# Changing a minibinder against a sugar fermentation stimulation protein homolog

A proline in a loop near the C terminus marks the binding site on this target, a sugar fermentation stimulation protein homolog from Bacillota. Valines and isoleucines surround it, along with a few polar and acidic residues. The binder is a helical minibinder of 84 residues. All structures and outcomes here come from a computer model's assessment of the interface, and none is measured.

Target sequence: MDKILLPKNTTTASFIKRINRFVATININDQVFRAHVPSSGRMKELLLPGAQVLIAPSPPGGRTDFKLLMVKHHSAWISIDSLLPNRLVKKALQNNSIPELNGYKRVFSEQKYGNSRFDFLLQSDNKADCYLEVKSVTLVESGVARFPDAPSERGSKHLNELVDAVAEGFRGVVMFIVQRSDAVIFSPHERQDEKFTKALGRAVNKGVEVYARQCTVSPAGVILGVNLPVVIEESE

Starting binder sequence: MSRRRRRGRRLSPSERQLGARILAFLQEQLDEAREARRRGERIDERFRQRVTEMLRQIGEEVEFDPDQEREFAALVAALRRVLR

Predicted starting complex, target first:
């Protein structure tokens, strides 16, 4: 079972507001504290005044008293650390628990290809080398997990370079890790980022593989869970 | 994203639960489409094509148990009828 356990000393708080991209204020027993937000994503539908959050103390000497780990939305916990998916996937690759990527003996992180740095390069004795990009997903609307939650040029550039890698004989893979448990399908967020949506469709047509996995999320931690169907509208 | 898995095996509890949640989601889509038709609303071609592709990709990627498979087939047929 591929999982990331949370720190032992977690507690709950009430979200107040986001001061900037990486710092928020929170309320604990009528006292206001600063908390680090470990994601550049907007998460406007999640980080609302009064939302229940899960926190842990920050390391001493930093700008914040706490680190934000999760937010509760309706009845579901949502993990917000944008780098936690990379840790989950690395464990899963080491455990051969991603069937689509089984048989790769060597896993290298943060590997350069062209002008991109992909999360992983996978190598084996008898399969094409594989570049793997992992994307954190926290947005779910009516059961549909969607990426991105704000426009971003980096996502489309990564997809275009994965296409280039496939054309050169590599395997190219994008894996969306949905850090909540209330999705039933994954689809790109066309309304939010039309360029990314088109780039993803093109990438699939050019041989890039796209997968989505849902996590089981609780105050105890985050467990890598089931595959979600990926629904991409093919145009042309 | 062609689904390549052929399953004759036991589904894990999580896989069975995902299947059940997908069927409930499709039932909600069907109910909304039937309500729209009852109000006389027109279904545009883009929406019809999106739902058709969604159903195809779910069918290819999700492993259902036999009871779920029957329900999925019924929902597919019903959705195709209401979107016609």
């Amino acid at each position: 079972m591929d999982k990331i356990l949370l720190p032992k000393n977690t507690t709950t708080a009430s979200f107040i507001k986001r001061i900037n991209r990486f710092v928020a204020t929170i309320n604990i027993n009528d006292q206001v504290f600063r908390a680090h937000v470990p994601s550049s994503g907007r998460m406007k539908e999640l980080l609302l005044p009064g939302a229940q959050v899960l926190i842990a103390p920050s390391p001493p000497g930093g700008r914040t008293d706490f680190k934000l780990l999760m937010v509760k939305h309706h009845s579901a916990w949502i993990s917000i650390d944008s780098l936690l998916p990379n840790r989950l996937v690395k464990k899963a690759l080491q455990n051969n628990s991603i069937p689509e990527l089984n048989g790769y003996k060597r896993v290298f992180s943060e590997q350069k290809y062209g002008n991109s740095r992909f999360d992983f390069l996978l190598q084996s004795d008898n399969k094409a080398d594989c570049y793997l990009e992992v994307k954190s997903v926290t947005l779910v609307e009516s059961g549909v997990a969607r990426f991105p939650d704000a426009p971003s040029e980096r996502g489309s550039k990564h997809l275009n370079e994965l296409v280039d890698a496939v054309a050169e004989g590599f395997r190219g893979v994008v894996m969306f890790i949905v850090q909540r448990s209330d999705a039933v399908i994954f689809s790109p967020h066309e309304r939010q980022d039309e360029k990314f949506t088109k780039a993803l469709g093109r990438a699939v047509n050019k041989g890039v593989e796209v997968y989505a996995r849902q996590c089981t999320v609780s105050p105890a931690g985050v467990i890598l869970g089931v595959n979600l169907p990926v629904v991409i509208e093919e145009s042309e | 994203m062609s689904r390549r898995r052929r399953r004759g095996r036991r589904l894990s509890p999580s896989e069975r639960q995902l299947g059940a949640r997908i069927l409930a989601f499709l039932q909600e889509q069907l109910d909304e489409a039937r309500e729209a038709r009852r109000r006389g609303e027109r279904i545009d071609e883009r929406f019809r094509q999106r739902v058709t592709e969604m159903l195809r990709q779910i069918g290819e990627e999700v492993e259902f148990d036999p009871d779920q498979e029957r329900e999925f087939a019924a929902l597919v047929a019903a959705l195709r009828r209401v979107l016609r």

In the starting model, binder helix 2 sets L18, I22 and F25 around target V184. Helix 3 follows the target's C-terminal stretch from the proline, P229, to E233. Each variant is made from the best design so far and compared with it.

## V62E

Binder V62, in the loop after helix 3, rests against target P229. With glutamate here, predicted binding is essentially unchanged. E62 still meets the proline, although binder Q57 loses its hydrogen bond to the backbone of target V231. The position may be exposed enough to leave the charge in water. Valine stays.

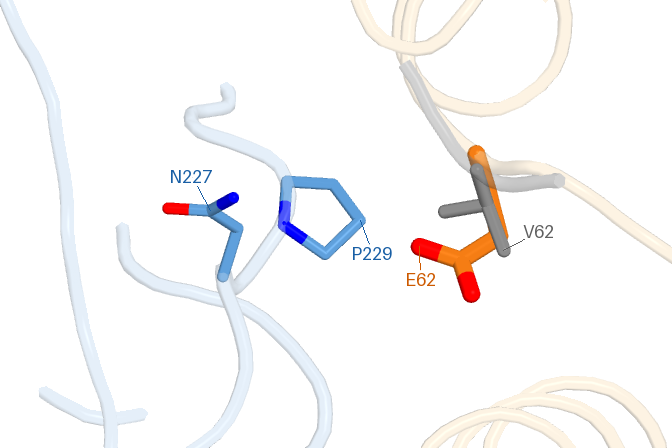
V62E beside target N227 and P229, with the old side chain gray, the new one orange and target residues blue. The close-ups each come from a single predicted structure, whose polar contacts are dashed; only those that persist from model to model count as bonds in the text.

## F25V

Binder F25, on helix 2, lies against target V144, V184 and I185. Replacing it with valine is computed to be strongly unfavorable. The model no longer places the binder reliably, so no new contacts can be read. Valine is probably too short to span the nonpolar patch that the ring covers, and F25 is retained.

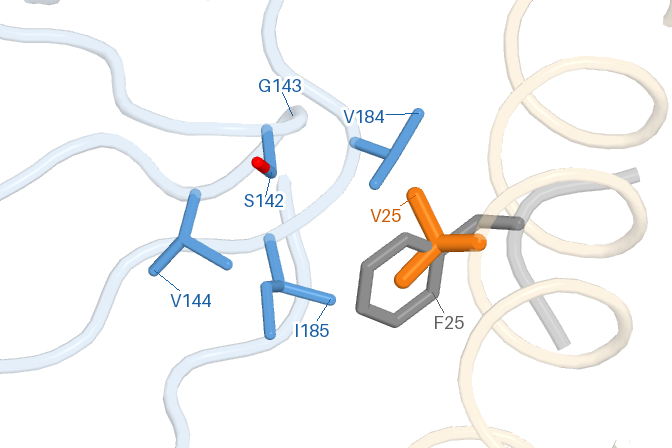
F25V with target S142, G143, V144, V184 and I185.

## E61A

On helix 3, binder E61 touches target P229 and hydrogen-bonds to the backbone of V230. Predicted binding is stronger with alanine, and the change is carried forward.

A61 keeps the proline contact but gives up the hydrogen bond. Binder M54 also loses contact with target I185, and Q57 loses its bond to the target V231 backbone. These losses do not explain the gain. One possibility is that holding a carboxylate against this largely nonpolar stretch costs more than its hydrogen bond returns.

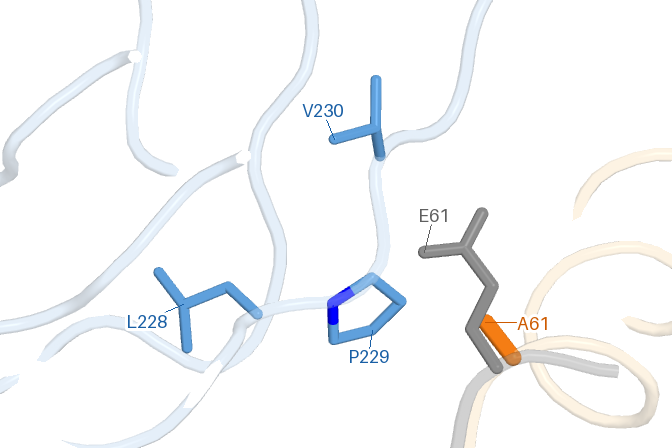
E61A next to target L228, P229 and V230.

## Q57N

Binder Q57, on helix 3, lies along target V231 and hydrogen-bonds to the backbone of I232. Shortening it to asparagine reduces predicted binding. N57 bonds to the backbone of target V230 instead, while binder I58 gains contact with target P229. The shorter amide apparently cannot reach its former partners, and the new arrangement seems a poor substitute. Glutamine remains.

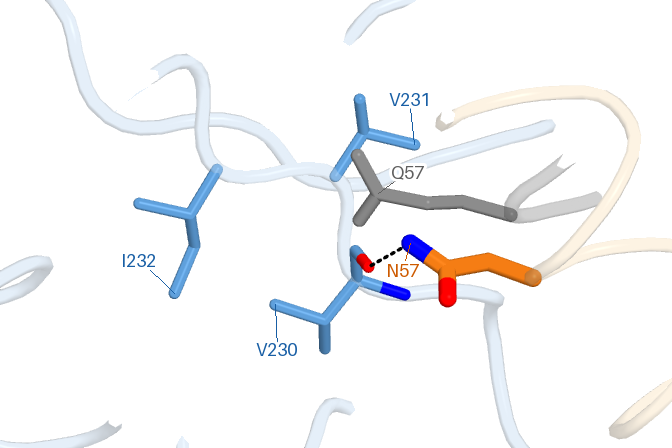
Q57N alongside target V230, V231 and I232.

## A73Q

Binder A73 sits on helix 4 and has no consistent contact with the target. Glutamine leaves predicted binding about where it was. The longer side chain finds no lasting partner either, presumably because it lies outside the interface, and the change is not kept.

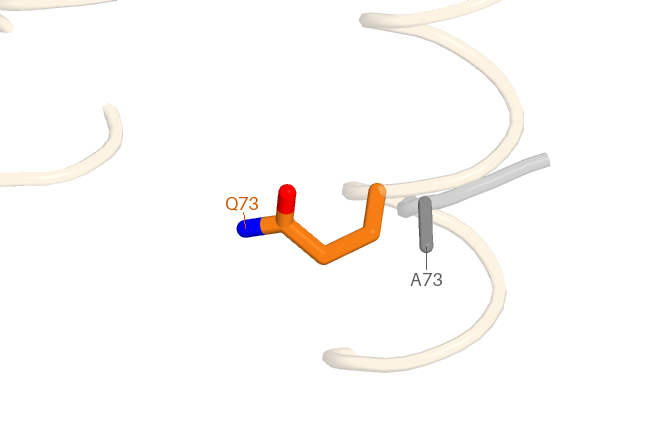
A73Q, with no target residue near enough to draw.

## A61Q

Binder A61 touches only target P229. Changing it to glutamine is computed to be strongly favorable, and this variant becomes the best design so far.

Q61 contacts both P229 and V230 and hydrogen-bonds to the V230 backbone. Elsewhere, binder M1 picks up a contact with target V204. Glutamine has the reach of the original glutamate, but its amide is neutral and can donate a hydrogen bond as well as accept one. Engaging the backbone without burying a charge would explain why it surpasses both alanine and glutamate.

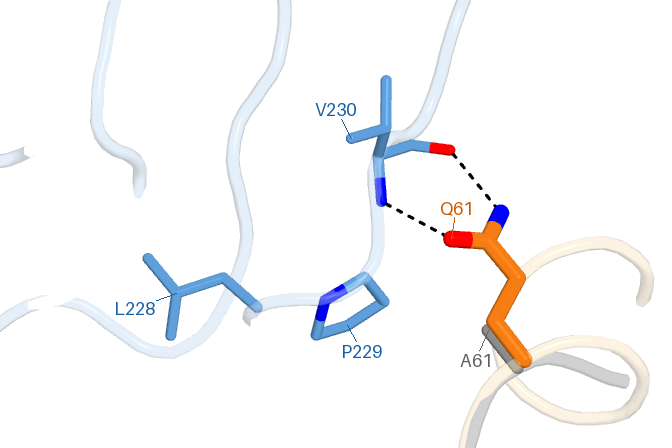
A61Q with target L228, P229 and V230.

## Q57T

Threonine replaces binder Q57, which still contacts target V231 and bonds to the I232 backbone. Predicted binding is weaker. T57 keeps the V231 contact without the hydrogen bond. Binder R21 also loses a bond to the backbone of target D182, and Q61 no longer nestles against target V230. As with asparagine, the side chain seems too short to reach I232, so Q57 stays.

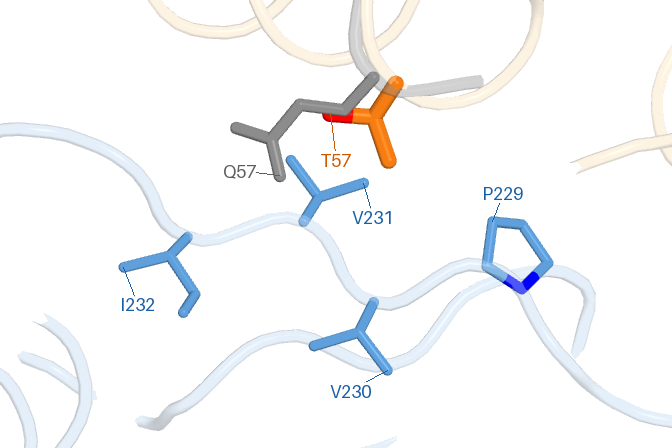
Q57T near target P229, V230, V231 and I232.

## F25D

Aspartate takes the place of binder F25, the ring covering target V144, V184 and I185. Predicted binding is greatly reduced, and the model gives no dependable arrangement of the complex. The change removes the ring and offers a charge to a nonpolar patch. Since valine also fares badly, the loss of bulk may be enough to account for this. Phenylalanine is kept.

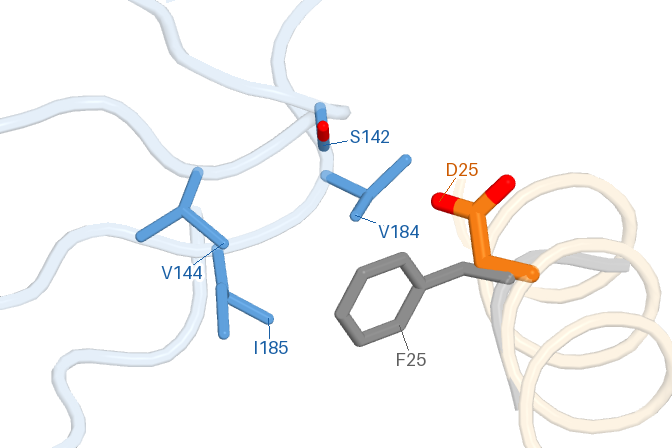
F25D overlaid on the earlier design's pose, with target S142, V144, V184 and I185.

## Q17E

Binder Q17, on helix 2, has no regular partner on the target. The change to glutamate is computed to be roughly neutral. E17 also stays clear of the target, so its charge probably faces solvent. The contact between binder M1 and target V204 disappears at no evident cost. The design keeps Q17.

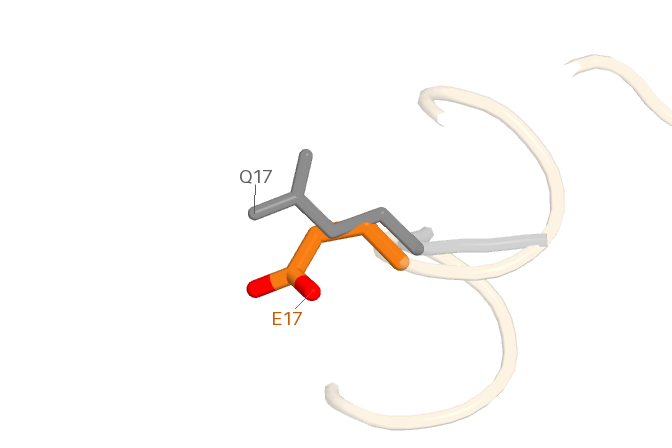
Q17E, with no target residue within drawing distance.

## E53L

Binder E53, on helix 3, only grazes target I232. Leucine improves predicted binding and joins Q61 in the best design so far.

L53 settles against target V231 and E233, while binder M1 loses its contact with target V204. The gain may come from added nonpolar contact, from removing a negative charge near the acidic E233, or from both.

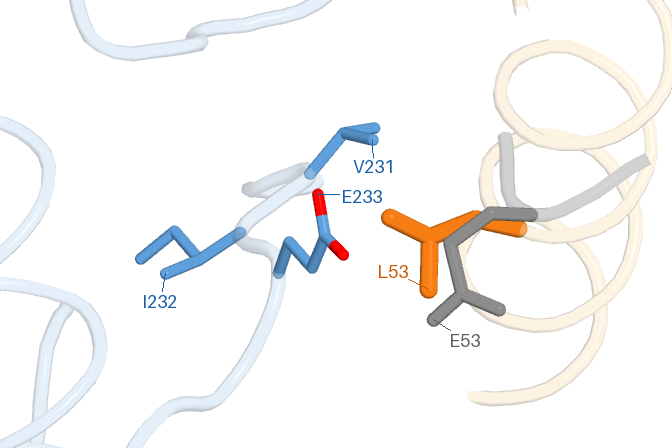
E53L beside target V231, I232 and E233.

## I22A

From helix 2, binder I22 bridges target V184 and P229. Trimming it to alanine makes predicted binding much weaker. A22 merely brushes V184, binder R21 loses its contact with that valine, and binder Q57 and Q61 lose their hydrogen bonds to the target backbone. A new contact between binder R50 and target E233 does not compensate. The spread of these losses suggests that I22 helps seat both helices, and it is retained.

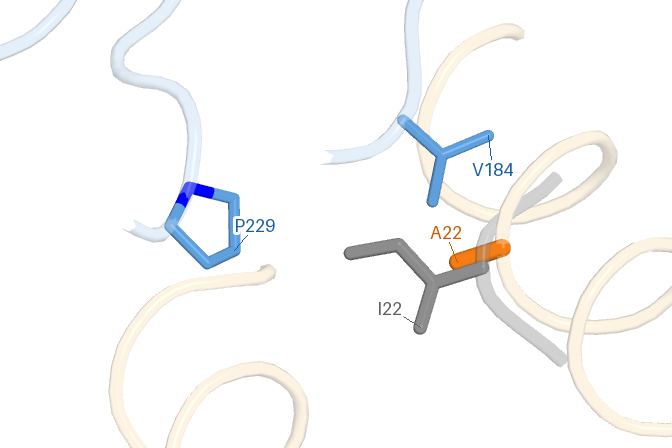
I22A with target V184 and P229.

## M54I

Binder M54, on helix 3, meets target I185 and V231. With isoleucine, predicted binding is about the same. I54 touches the same residues, which suggests that either nonpolar side chain can fill this space. Binder R46 also comes close to the like charge of target R191, with no clear net effect. Methionine stays.

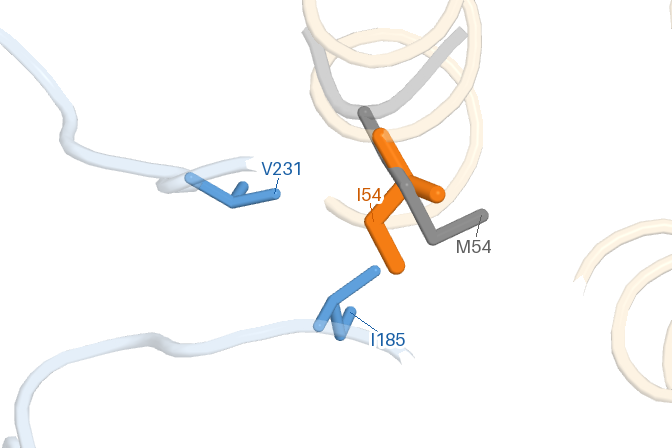
M54I next to target I185 and V231.

## L53M

Binder L53 leans on target V231 and E233. Swapping it for methionine leaves predicted binding effectively unchanged. M53 keeps the E233 contact and trades V231 for I232. An uncharged, nonpolar side chain of about this size seems to matter more than its exact shape. Leucine remains.

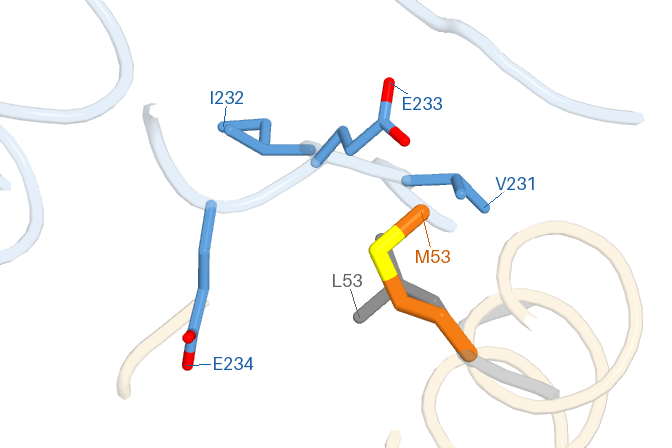
L53M alongside target V231, I232, E233 and E234.

## I22W

Tryptophan replaces binder I22 where it touches target V184 and P229. This change is computed to be highly unfavorable. The binder's placement becomes too uncertain to describe contacts. The large indole probably cannot fit the space that alanine underfills, and I22 is kept.

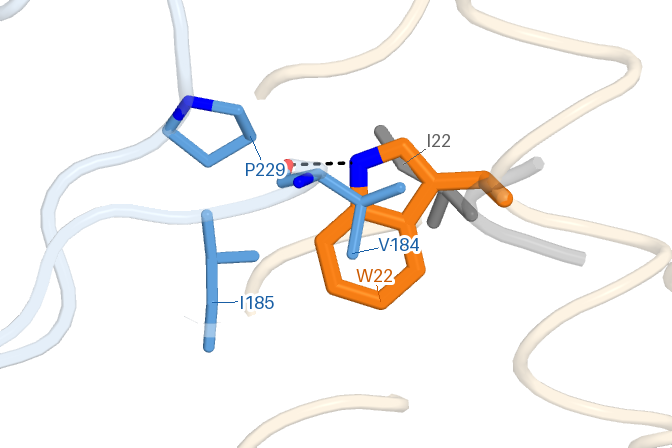
I22W near target V184, I185 and P229.

## V62W

Binder V62, the loop residue against target P229, becomes tryptophan. Predicted binding hardly moves. W62 keeps the proline contact, although binder I22 loses touch with target V184. Valine, glutamate and tryptophan all fare alike here, as expected of a position at the open edge of an interface. The change is not carried forward.

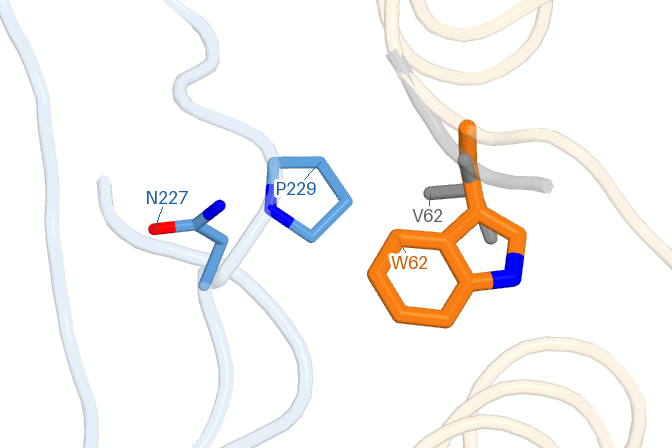
V62W beside target N227 and P229.

## E53L+E61Q

The best design overall is E53L+E61Q, with position 61 reached by way of alanine. Its predicted binding is much stronger than that of the starting design, and its interface is modelled with confidence.

Final binder sequence: MSRRRRRGRRLSPSERQLGARILAFLQEQLDEAREARRRGERIDERFRQRVTLMLRQIGEQVEFDPDQEREFAALVAALRRVLR

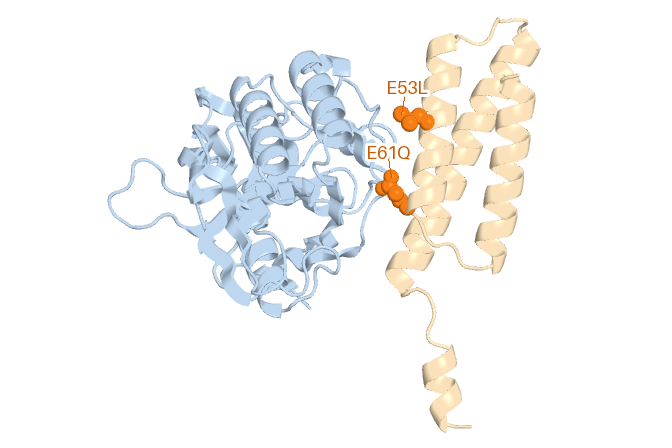
The whole final complex, with the target pale blue, the binder pale orange and the side chains of E53L+E61Q as orange spheres.

## What this target wants from a binder

The predictions favor a closely fitted nonpolar core on binder helix 2. Position 25 does best with phenylalanine over target V144, V184 and I185, and position 22 with a medium-sized isoleucine between target V184 and P229. Binder L18 and I58 extend this nonpolar surface, and R21 hydrogen-bonds to the backbone of target S181, D182 and A183, though no variant tests their contribution.

Along the target's C-terminal stretch, the predictions favor long, neutral amides that reach the backbone: binder Q57 for target I232, and binder Q61 for target V230. Nearby, leucine or methionine suits binder position 53, and methionine or isoleucine suits position 54. Binder positions 17, 62 and 73 are indifferent to the changes tried.

For stronger predicted binding, a binder should avoid small side chains at 25, much smaller or larger ones at 22, shorter polar ones at 57, and glutamate at 53 or 61.